# A helical minibinder against signal peptidase I

A tyrosine on a helix lined with arginine and lysine marks the center of the site considered here, on signal peptidase I from Paenibacillaceae, an enzyme that removes signal peptides from exported proteins. All structures and binding effects described below come from computation, not from measurement.

The target sequence, which may represent a single domain, is: MKQKNDAPLFIFVEQIIHKKGWIEIPAHGSSMYPLIREGNICRFHQVQHKKIRKGDVILFHSSSGELIAHRLHTFVQQQDKELYLCKGDSNLGMDEPISFKQILGVLYSIRKTRKDILMTDLRIALWSKAMVTLPFLSRGVNRYLSRKKAQATRGTAI

The starting minibinder, of 83 residues, is: KKKKKKIKKKKKKRKKKSFKKMVKLFKKLYKLLKKLFSLIKNGSSPKEIKKILQKILFVLLDMFELYLEIIEEEEEEEEEEEE

Co-folded model of the target and the binder:
Amino acid sequence: MKQKNDAPLFIFVEQIIHKKGWIEIPAHGSSMYPLIREGNICRFHQVQHKKIRKGDVILFHSSSGELIAHRLHTFVQQQDKELYLCKGDSNLGMDEPISFKQILGVLYSIRKTRKDILMTDLRIALWSKAMVTLPFLSRGVNRYLSRKKAQATRGTAI
Amino acid sequence: KKKKKKIKKKKKKRKKKSFKKMVKLFKKLYKLLKKLFSLIKNGSSPKEIKKILQKILFVLLDMFELYLEIIEEEEEEEEEEEE
């Protein structure tokens, strides 16, 4: 199996989205719990100029080149630059601000076990708005995950 | 055949246990919602209301996790029956 060392993964993802208009990526980690769980297949659509709204889950690359899908919380204007502040739903702190050039796509749907959930679903839209406006929800979700990890550590013998 | 029957009986017990857990969670949720309504009607402090909201959130997350476990168990049964 040949390993490509020269091309960052986000460039490949960007090319696919540009060509097809969308990409599907399996989710890893728990930063968007409970909306997105490990192994869910996330469909991201091409971003249109000025169509990104607070509460959207955006796919972007960090300054170190990592692919990240987190929720947009607010916009920040620094001089002539518009920056985007994102955070994972289960995270306590905001990500580093990003520019529009780092944004690759916007979450359209999540494939769960047997059905796709659209980001336009009313319940998802309410959750999205709640996450942006109610910081205690993220703290509560973070606390729940920490409790769950403690229970798994005590009960697991590998 | 004895081994297969014993496994099937064990899976049936797990389904009943999961259902009982879900019922307990619904009952807990109902009690918490009643308490939340009472606190709001009585004009209780935001801190008390926030505590109840967090308990409700935890129950909802517990129900979600249990629901996913039930679905995974059903998928395993369908695969075994097809074999």

The central tyrosine, Y144, belongs to a helical surface of the target running from F136 to K148. Two target loops complete the site, one bearing Y33, P34 and R37 and the other K112 to R114 and K115. The binder lays its second helix across all three. Every substitution is in the binder, and each mutant is built on and compared with the parent sequence, meaning the best design up to that point.

## The loop around R114

The first mutant combines I71Q and E75A. Binder I71 only grazes target T113, and E75 lies just within reach of T113 and R114. According to the structural model, the pair increases binding to the target. Q71 hydrogen-bonds to K115 and rests against it, while A75 settles against R114. A polar amide plausibly suits this charged loop better than isoleucine, although neither substitution is tested alone. Both enter the parent sequence.

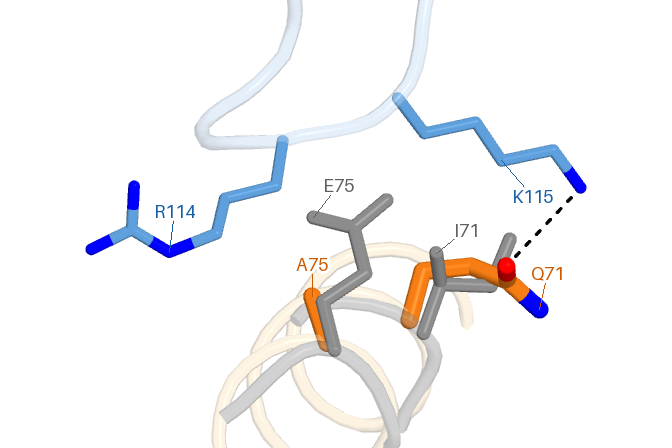
I71Q and E75A beside target R114 and K115, with old side chains in gray, new ones in orange and target residues in blue. The close-ups each come from a single predicted structure, whose polar contacts are dashed; the text goes by what most predictions agree on, which may be fewer bonds.

## The surface around Y144 and Y33

F58L and D62G alter two neighbors of the central tyrosine. Binder F58 lies against target R143, Y144 and R147, and D62 touches and hydrogen-bonds to Y144. The mutant is classified as strongly affinity-reducing in the prediction. No reliable bound arrangement emerges. Loss of the broad aromatic face, loss of the hydrogen bond and the tendency of glycine to loosen a helix could all contribute.

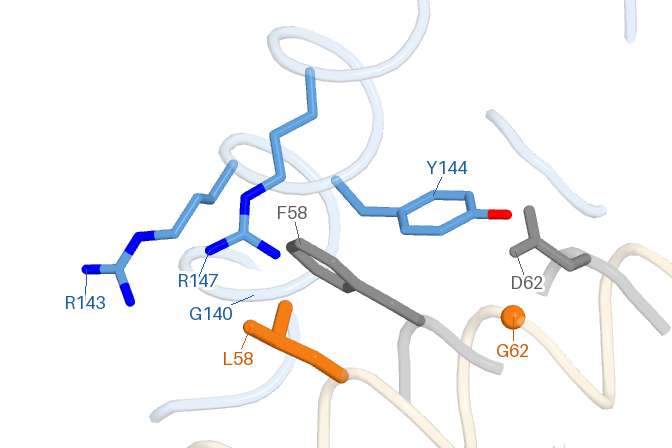
F58L and D62G with target G140, R143, Y144 and R147.

L61Y and D62W introduce aromatic rings where binder L61 fits among target P34, V141 and Y144, and where D62 bonds to Y144. The predicted interaction with the target suffers greatly. The binder cannot be placed with confidence, perhaps because two bulky rings crowd a space that accommodates leucine and aspartate.

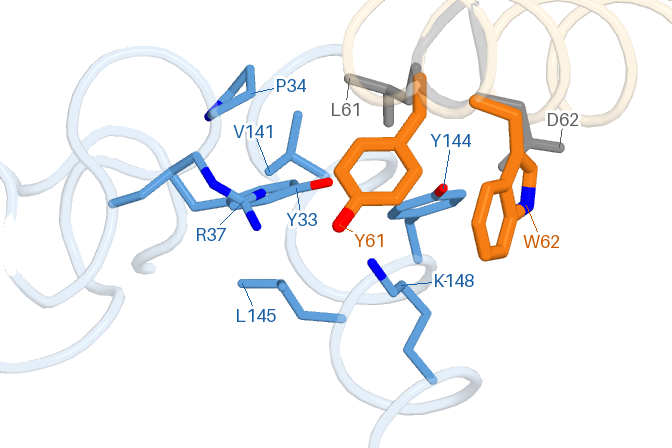
L61Y and D62W, overlaid on the parent pose, near target Y33, P34, V141 and Y144.

L61M replaces the same leucine, while E65A replaces a glutamate that hydrogen-bonds to target Y33 and forms salt bridges with R37 and K148. In the structural model, these substitutions sharply decrease binding, and the complex is left ill-defined. Alanine can supply none of those polar interactions, and flexible methionine may fit less snugly than branched leucine.

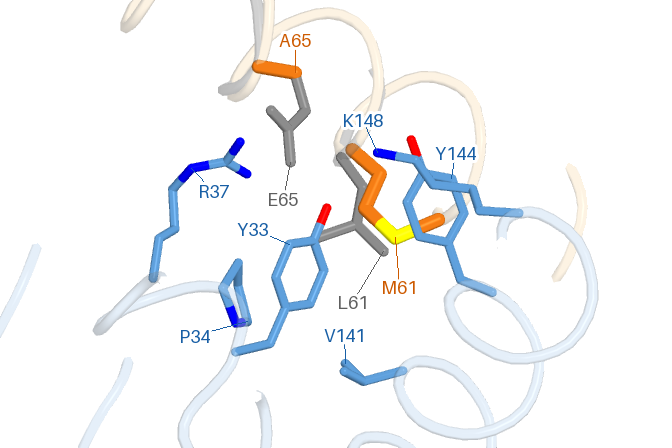
L61M and E65A, overlaid on the parent pose, near target Y33, P34, R37, Y144 and K148.

L57V, E65R and E72D are spread along the helix. Binder L57 rests on target L137 and G140, E65 engages Y33, R37 and K148, and E72 touches T113. The computed classification is affinity-reducing. In a shifted pose, V57 also reaches F136, R65 hydrogen-bonds to Y33 and Y144, and D72 bonds to T113 and the R114 backbone. However, both salt bridges at position 65 disappear, and binder D62 loses Y144. Placing a positive charge near two basic target residues probably costs more than the new contacts return.

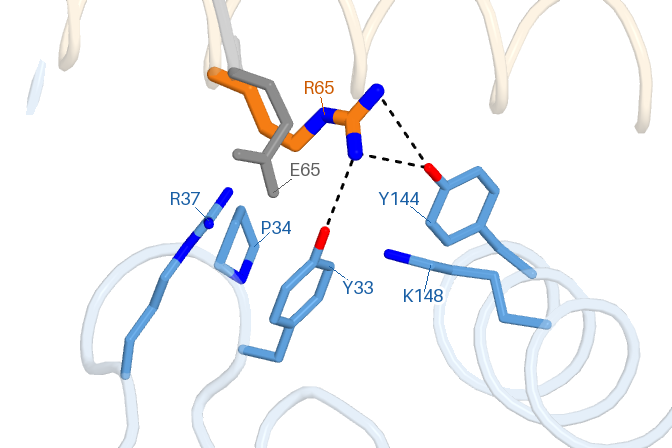
E65R among target Y33, P34, R37, Y144 and K148.

D62Q, L68K and E79A each make the binder more positive. In the parent sequence, D62 bonds to target Y144, L68 lies against R37 and K112, and E79 forms a salt bridge with R114. The modelled interaction suffers severely, with no dependable pose. Removing two acids and adding a lysine seems ill suited to so basic a surface.

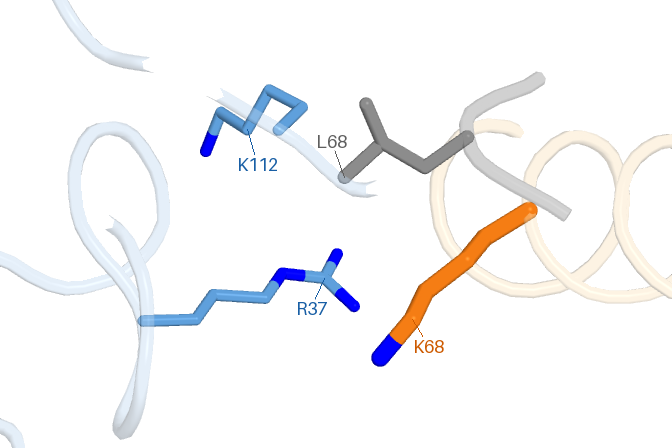
L68K beside target R37 and K112.

D62Q is next paired with E65D, neutralizing the binder acid at target Y144 and shortening the one at Y33, R37 and K148. According to the model, this leaves binding essentially unaffected. D65 keeps both salt bridges and hydrogen-bonds to both tyrosines, whereas Q62 only brushes Y144. The pose shifts toward target I124 and W127, and binder L57 loses L137 and G140. Gains and losses may cancel, and the parent sequence is retained.

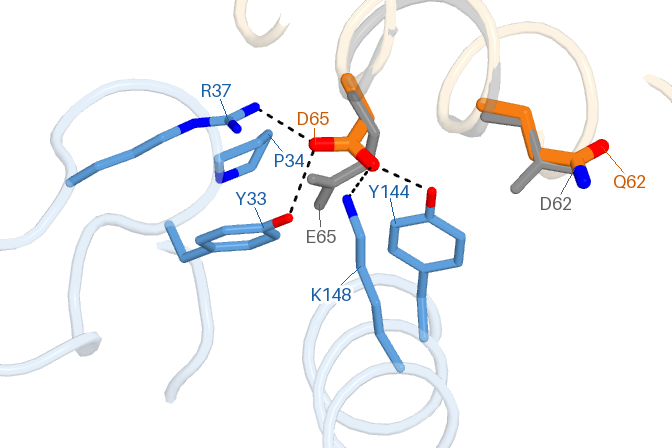
D62Q and E65D with target Y33, P34, R37, Y144 and K148.

K15R changes a residue of the binder's first helix that has no steady target contact, and L61F changes the leucine among target P34, V141 and Y144. The mutant is predicted to be strongly affinity-reducing, and its position on the target is uncertain. Since K15R is conservative and outside the interface, a poor fit of the larger, rigid ring is the likelier cause.

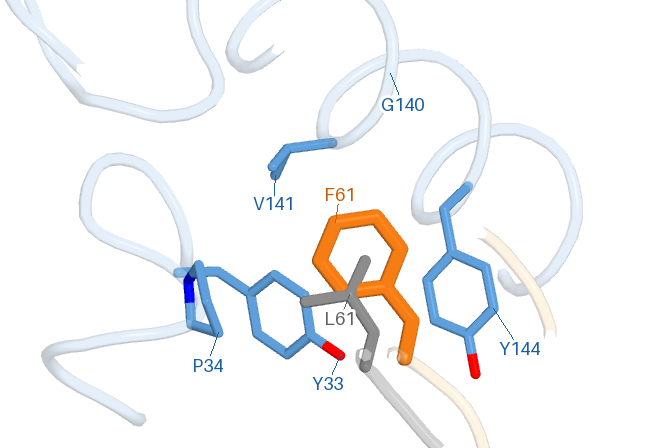
L61F amid target Y33, P34, G140, V141 and Y144.

L61M, D62M and L68Q replace two binder contacts with target Y144 and the leucine against R37 and K112. The computed interaction suffers heavily. Without a credible complex the causes cannot be separated, but methionine at 62 cannot reproduce the aspartate's hydrogen bond, and packing at 61 may again be disturbed.

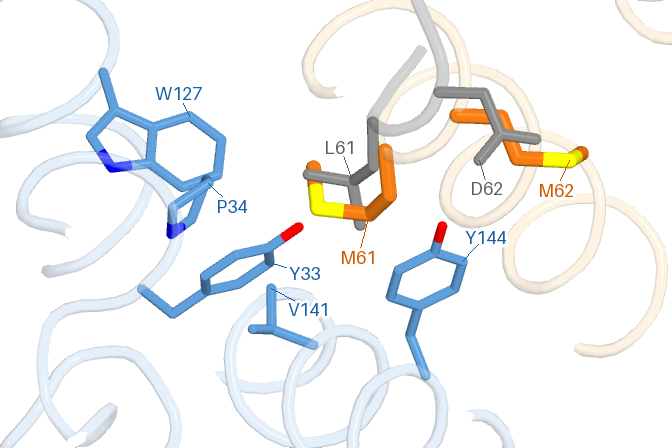
L61M and D62M near target Y33, P34, W127, V141 and Y144.

## The flanks of the site

L57G removes the binder side chain resting on target L137 and G140, while A75L enlarges the one against R114. The structural model indicates that the pair decreases binding. L75 still meets R114, but G57 makes no lasting contact. The binder slides toward target I124 and W127, separating its L61 from P34 and breaking its E79 salt bridge with R114. Leucine at 57 may therefore help hold the helix in register.

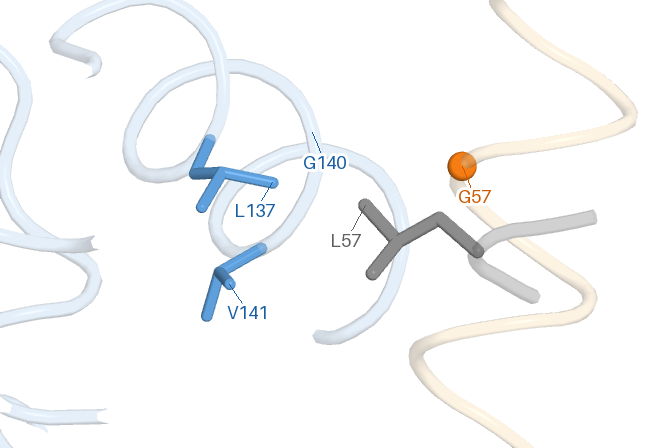
L57G opposite target L137, G140 and V141.

Q54E, E65D and E74L are made together. Binder Q54 hydrogen-bonds to target R143, E65 engages Y33, R37 and K148, and E74 has no regular partner. The prediction classifies the mutant as affinity-enhancing. E54 forms a salt bridge with R143, D65 keeps both salt bridges while bonding to Y33 and Y144, and L74 lies along R114. Better charge pairing and added nonpolar contact appear to outweigh two lost links, from binder Q71 to K115 and from binder E79 to R114. All three substitutions are carried forward.

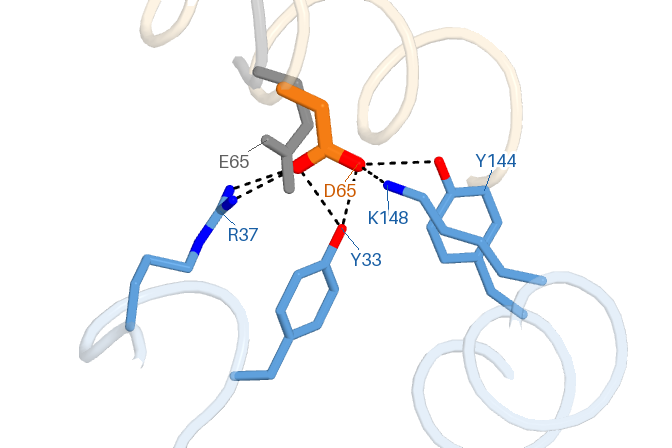
E65D with target Y33, R37, Y144 and K148.

On this new parent sequence, D62N neutralizes the aspartate bonded to target Y144, and F64L replaces a ring touching P34 and R37. The modelled interaction is largely unaffected. N62 preserves the hydrogen bond, and L64 keeps P34 but not R37. Hydrogen bonding may thus matter more than charge at 62. The mutant is not adopted.

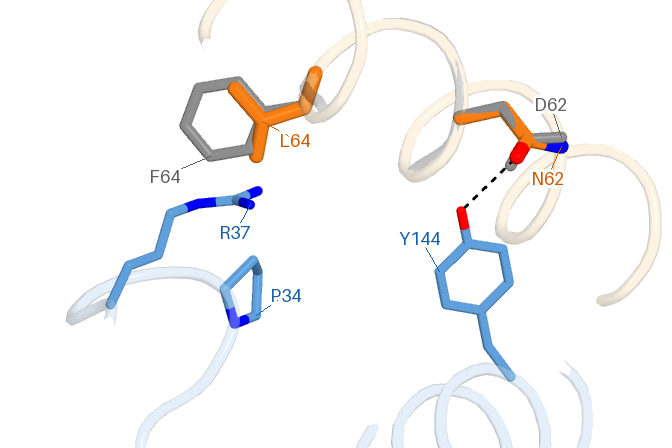
D62N and F64L beside target P34, R37 and Y144.

L53N and L74T put polar groups in place of binder leucines that contact target F136 and R114, respectively. According to the model, they greatly decrease binding. Neither new residue holds a steady contact, and binder L61 and A75 lose Y33 and R114, respectively. Nonpolar packing at the two ends of the interface may help seat the whole helix.

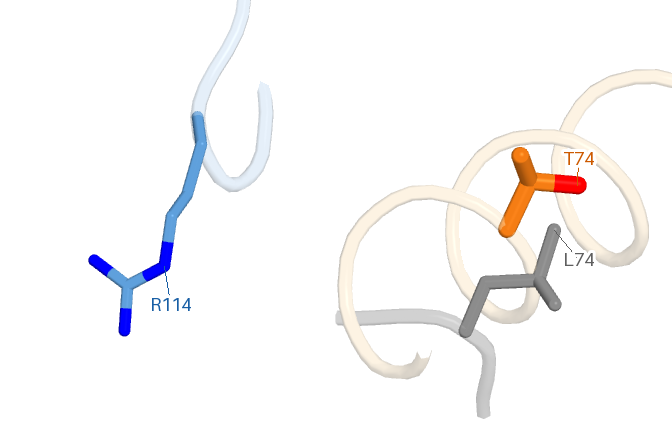
L74T beside target R114.

L53M and L68P exchange the binder leucines that meet target F136 and R37. The predicted classification is affinity-reducing. M53 retains F136, but P68 has no stable partner, binder F64 loses R37, and the Q71 hydrogen bond and L74 packing at R114 disappear. Proline lacks the backbone amide hydrogen that a helix needs, so local distortion could explain these neighboring losses.

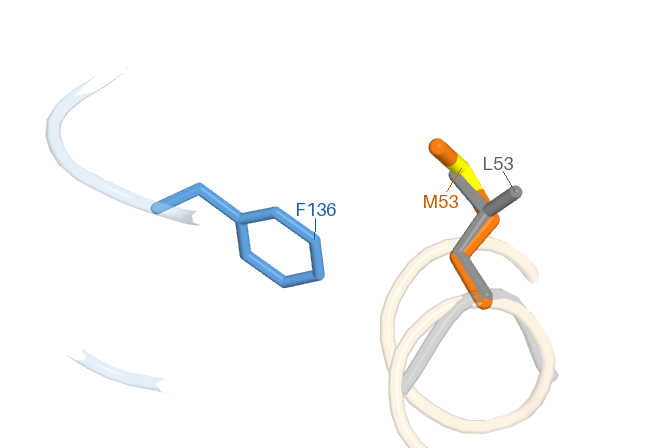
L53M beside target F136.

## The face opposite P34 and G140

L61Y and D62I replace the binder leucine now enclosed by target Y33, P34, V141 and Y144, and the aspartate bonded to Y144. The predicted interaction suffers greatly, and no trustworthy pose is found. Tyrosine may be too large for this space, while the isoleucine side chain offers no hydrogen bond.

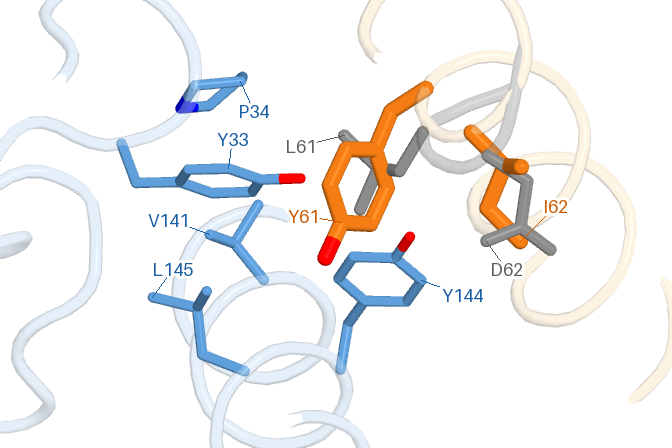
L61Y and D62I, overlaid on the parent pose, near target Y33, P34, V141, Y144 and L145.

The same L61Y substitution is then combined with K50E, at a binder lysine that only skims target F136. In the structural model, the pair strongly decreases binding, again without a well-defined complex. Because D62 is intact here, suspicion falls mainly on the ring at 61, although a contribution from the charge reversal cannot be excluded.

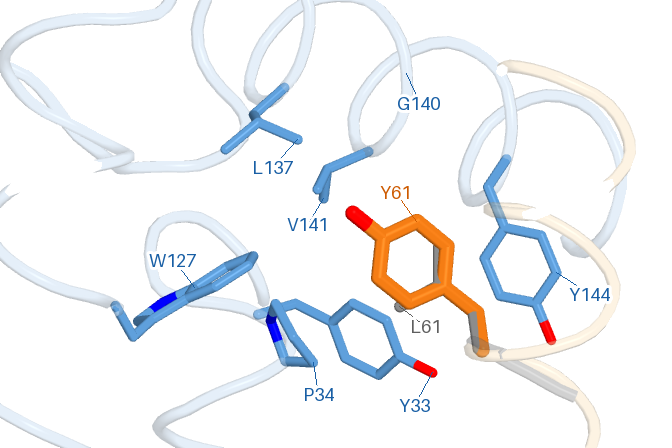
L61Y with surrounding target residues, including Y33, P34, V141 and Y144.

F64L and L68E alter two binder residues that touch target R37, with F64 also resting on P34. The mutant is computed to be affinity-enhancing. L64 keeps P34, E68 lies against R37, and binder D65 and Q71 gain packing with Y33 and T113, respectively, while E72 loses T113. No salt bridge appears for E68, so the contacts explain little, but its negative charge may complement the basic surroundings. Both substitutions join the parent sequence.

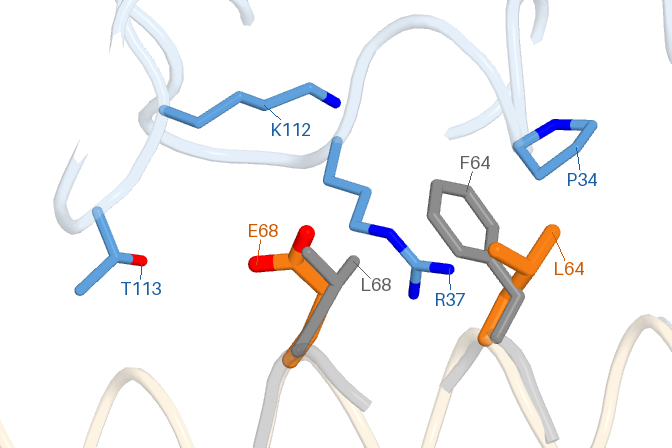
F64L and L68E with target P34, R37, K112 and T113.

F26M changes a first-helix residue without a regular target partner, and F58H changes the ring spanning target G140, R143, Y144 and R147. The modelled interaction is essentially unaffected. M26 remains out of steady contact, while H58 keeps R143 and Y144, loses R147 and hydrogen-bonds to the G140 backbone. That bond may offset the reduced packing of a smaller ring. The parent sequence stays as it is.

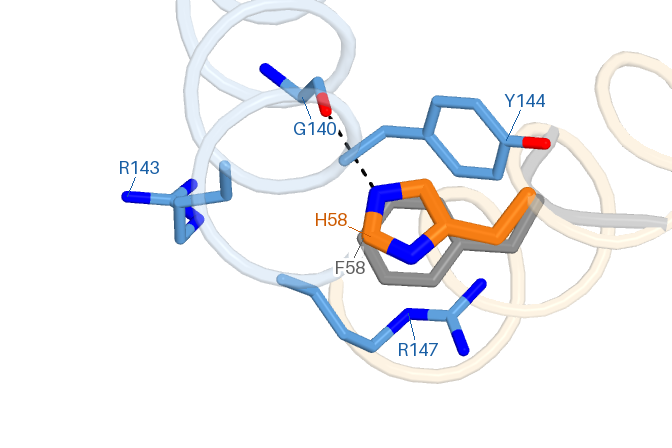
F58H with target G140, R143, Y144 and R147.

## The interface as a whole

The best design carries Q54E, F64L, E65D, L68E, I71Q, E74L and E75A. It is predicted to bind far better than the starting minibinder, through a confidently modelled interface.

Its sequence is: KKKKKKIKKKKKKRKKKSFKKMVKLFKKLYKLLKKLFSLIKNGSSPKEIKKILEKILFVLLDMLDLYEEIQEELAEEEEEEEE

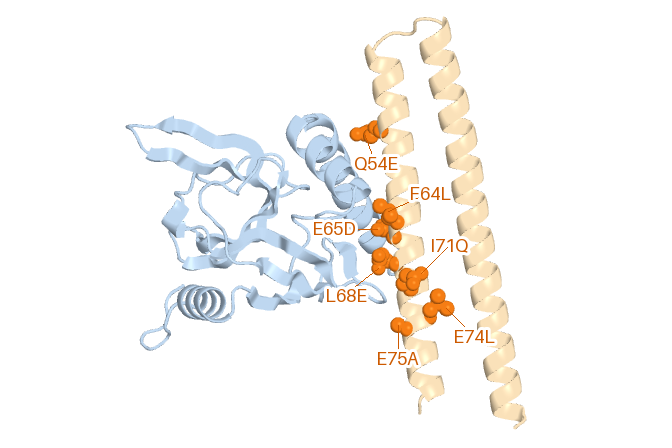
The final complex, with the target in pale blue, the binder in pale orange and side chains that differ from the start as orange spheres.

The predictions favor an unbroken helix with a closely fitted nonpolar center. Leucine is preferred at binder position 61, among target Y33, P34, V141 and Y144: every mutant with tyrosine, phenylalanine or methionine there fares far worse, although each carries other substitutions too. Nearby, the favored designs have leucine at 57 against L137 and G140, and an aromatic ring, phenylalanine or histidine, at 58 against R143 and Y144. Leucine suffices at 64 to cover P34.

Around this center, the predictions favor acids facing the target's basic residues: binder E54 at R143, D65 at R37 and the two tyrosines, E68 beside R37, and E78 at R114. Position 62 suits a short hydrogen-bonding partner for Y144, either aspartate or asparagine. Toward the ends, the preferred binder has leucine at 53 near target F136, and Q71, L74 and A75 along the R114 loop.

The changes to avoid are rings or methionine at 61, positive charge at 65 or 68, small polar residues at both 53 and 74, and glycine or proline within the binding helix. Each of these preferences is inferred from substitutions modelled in combination.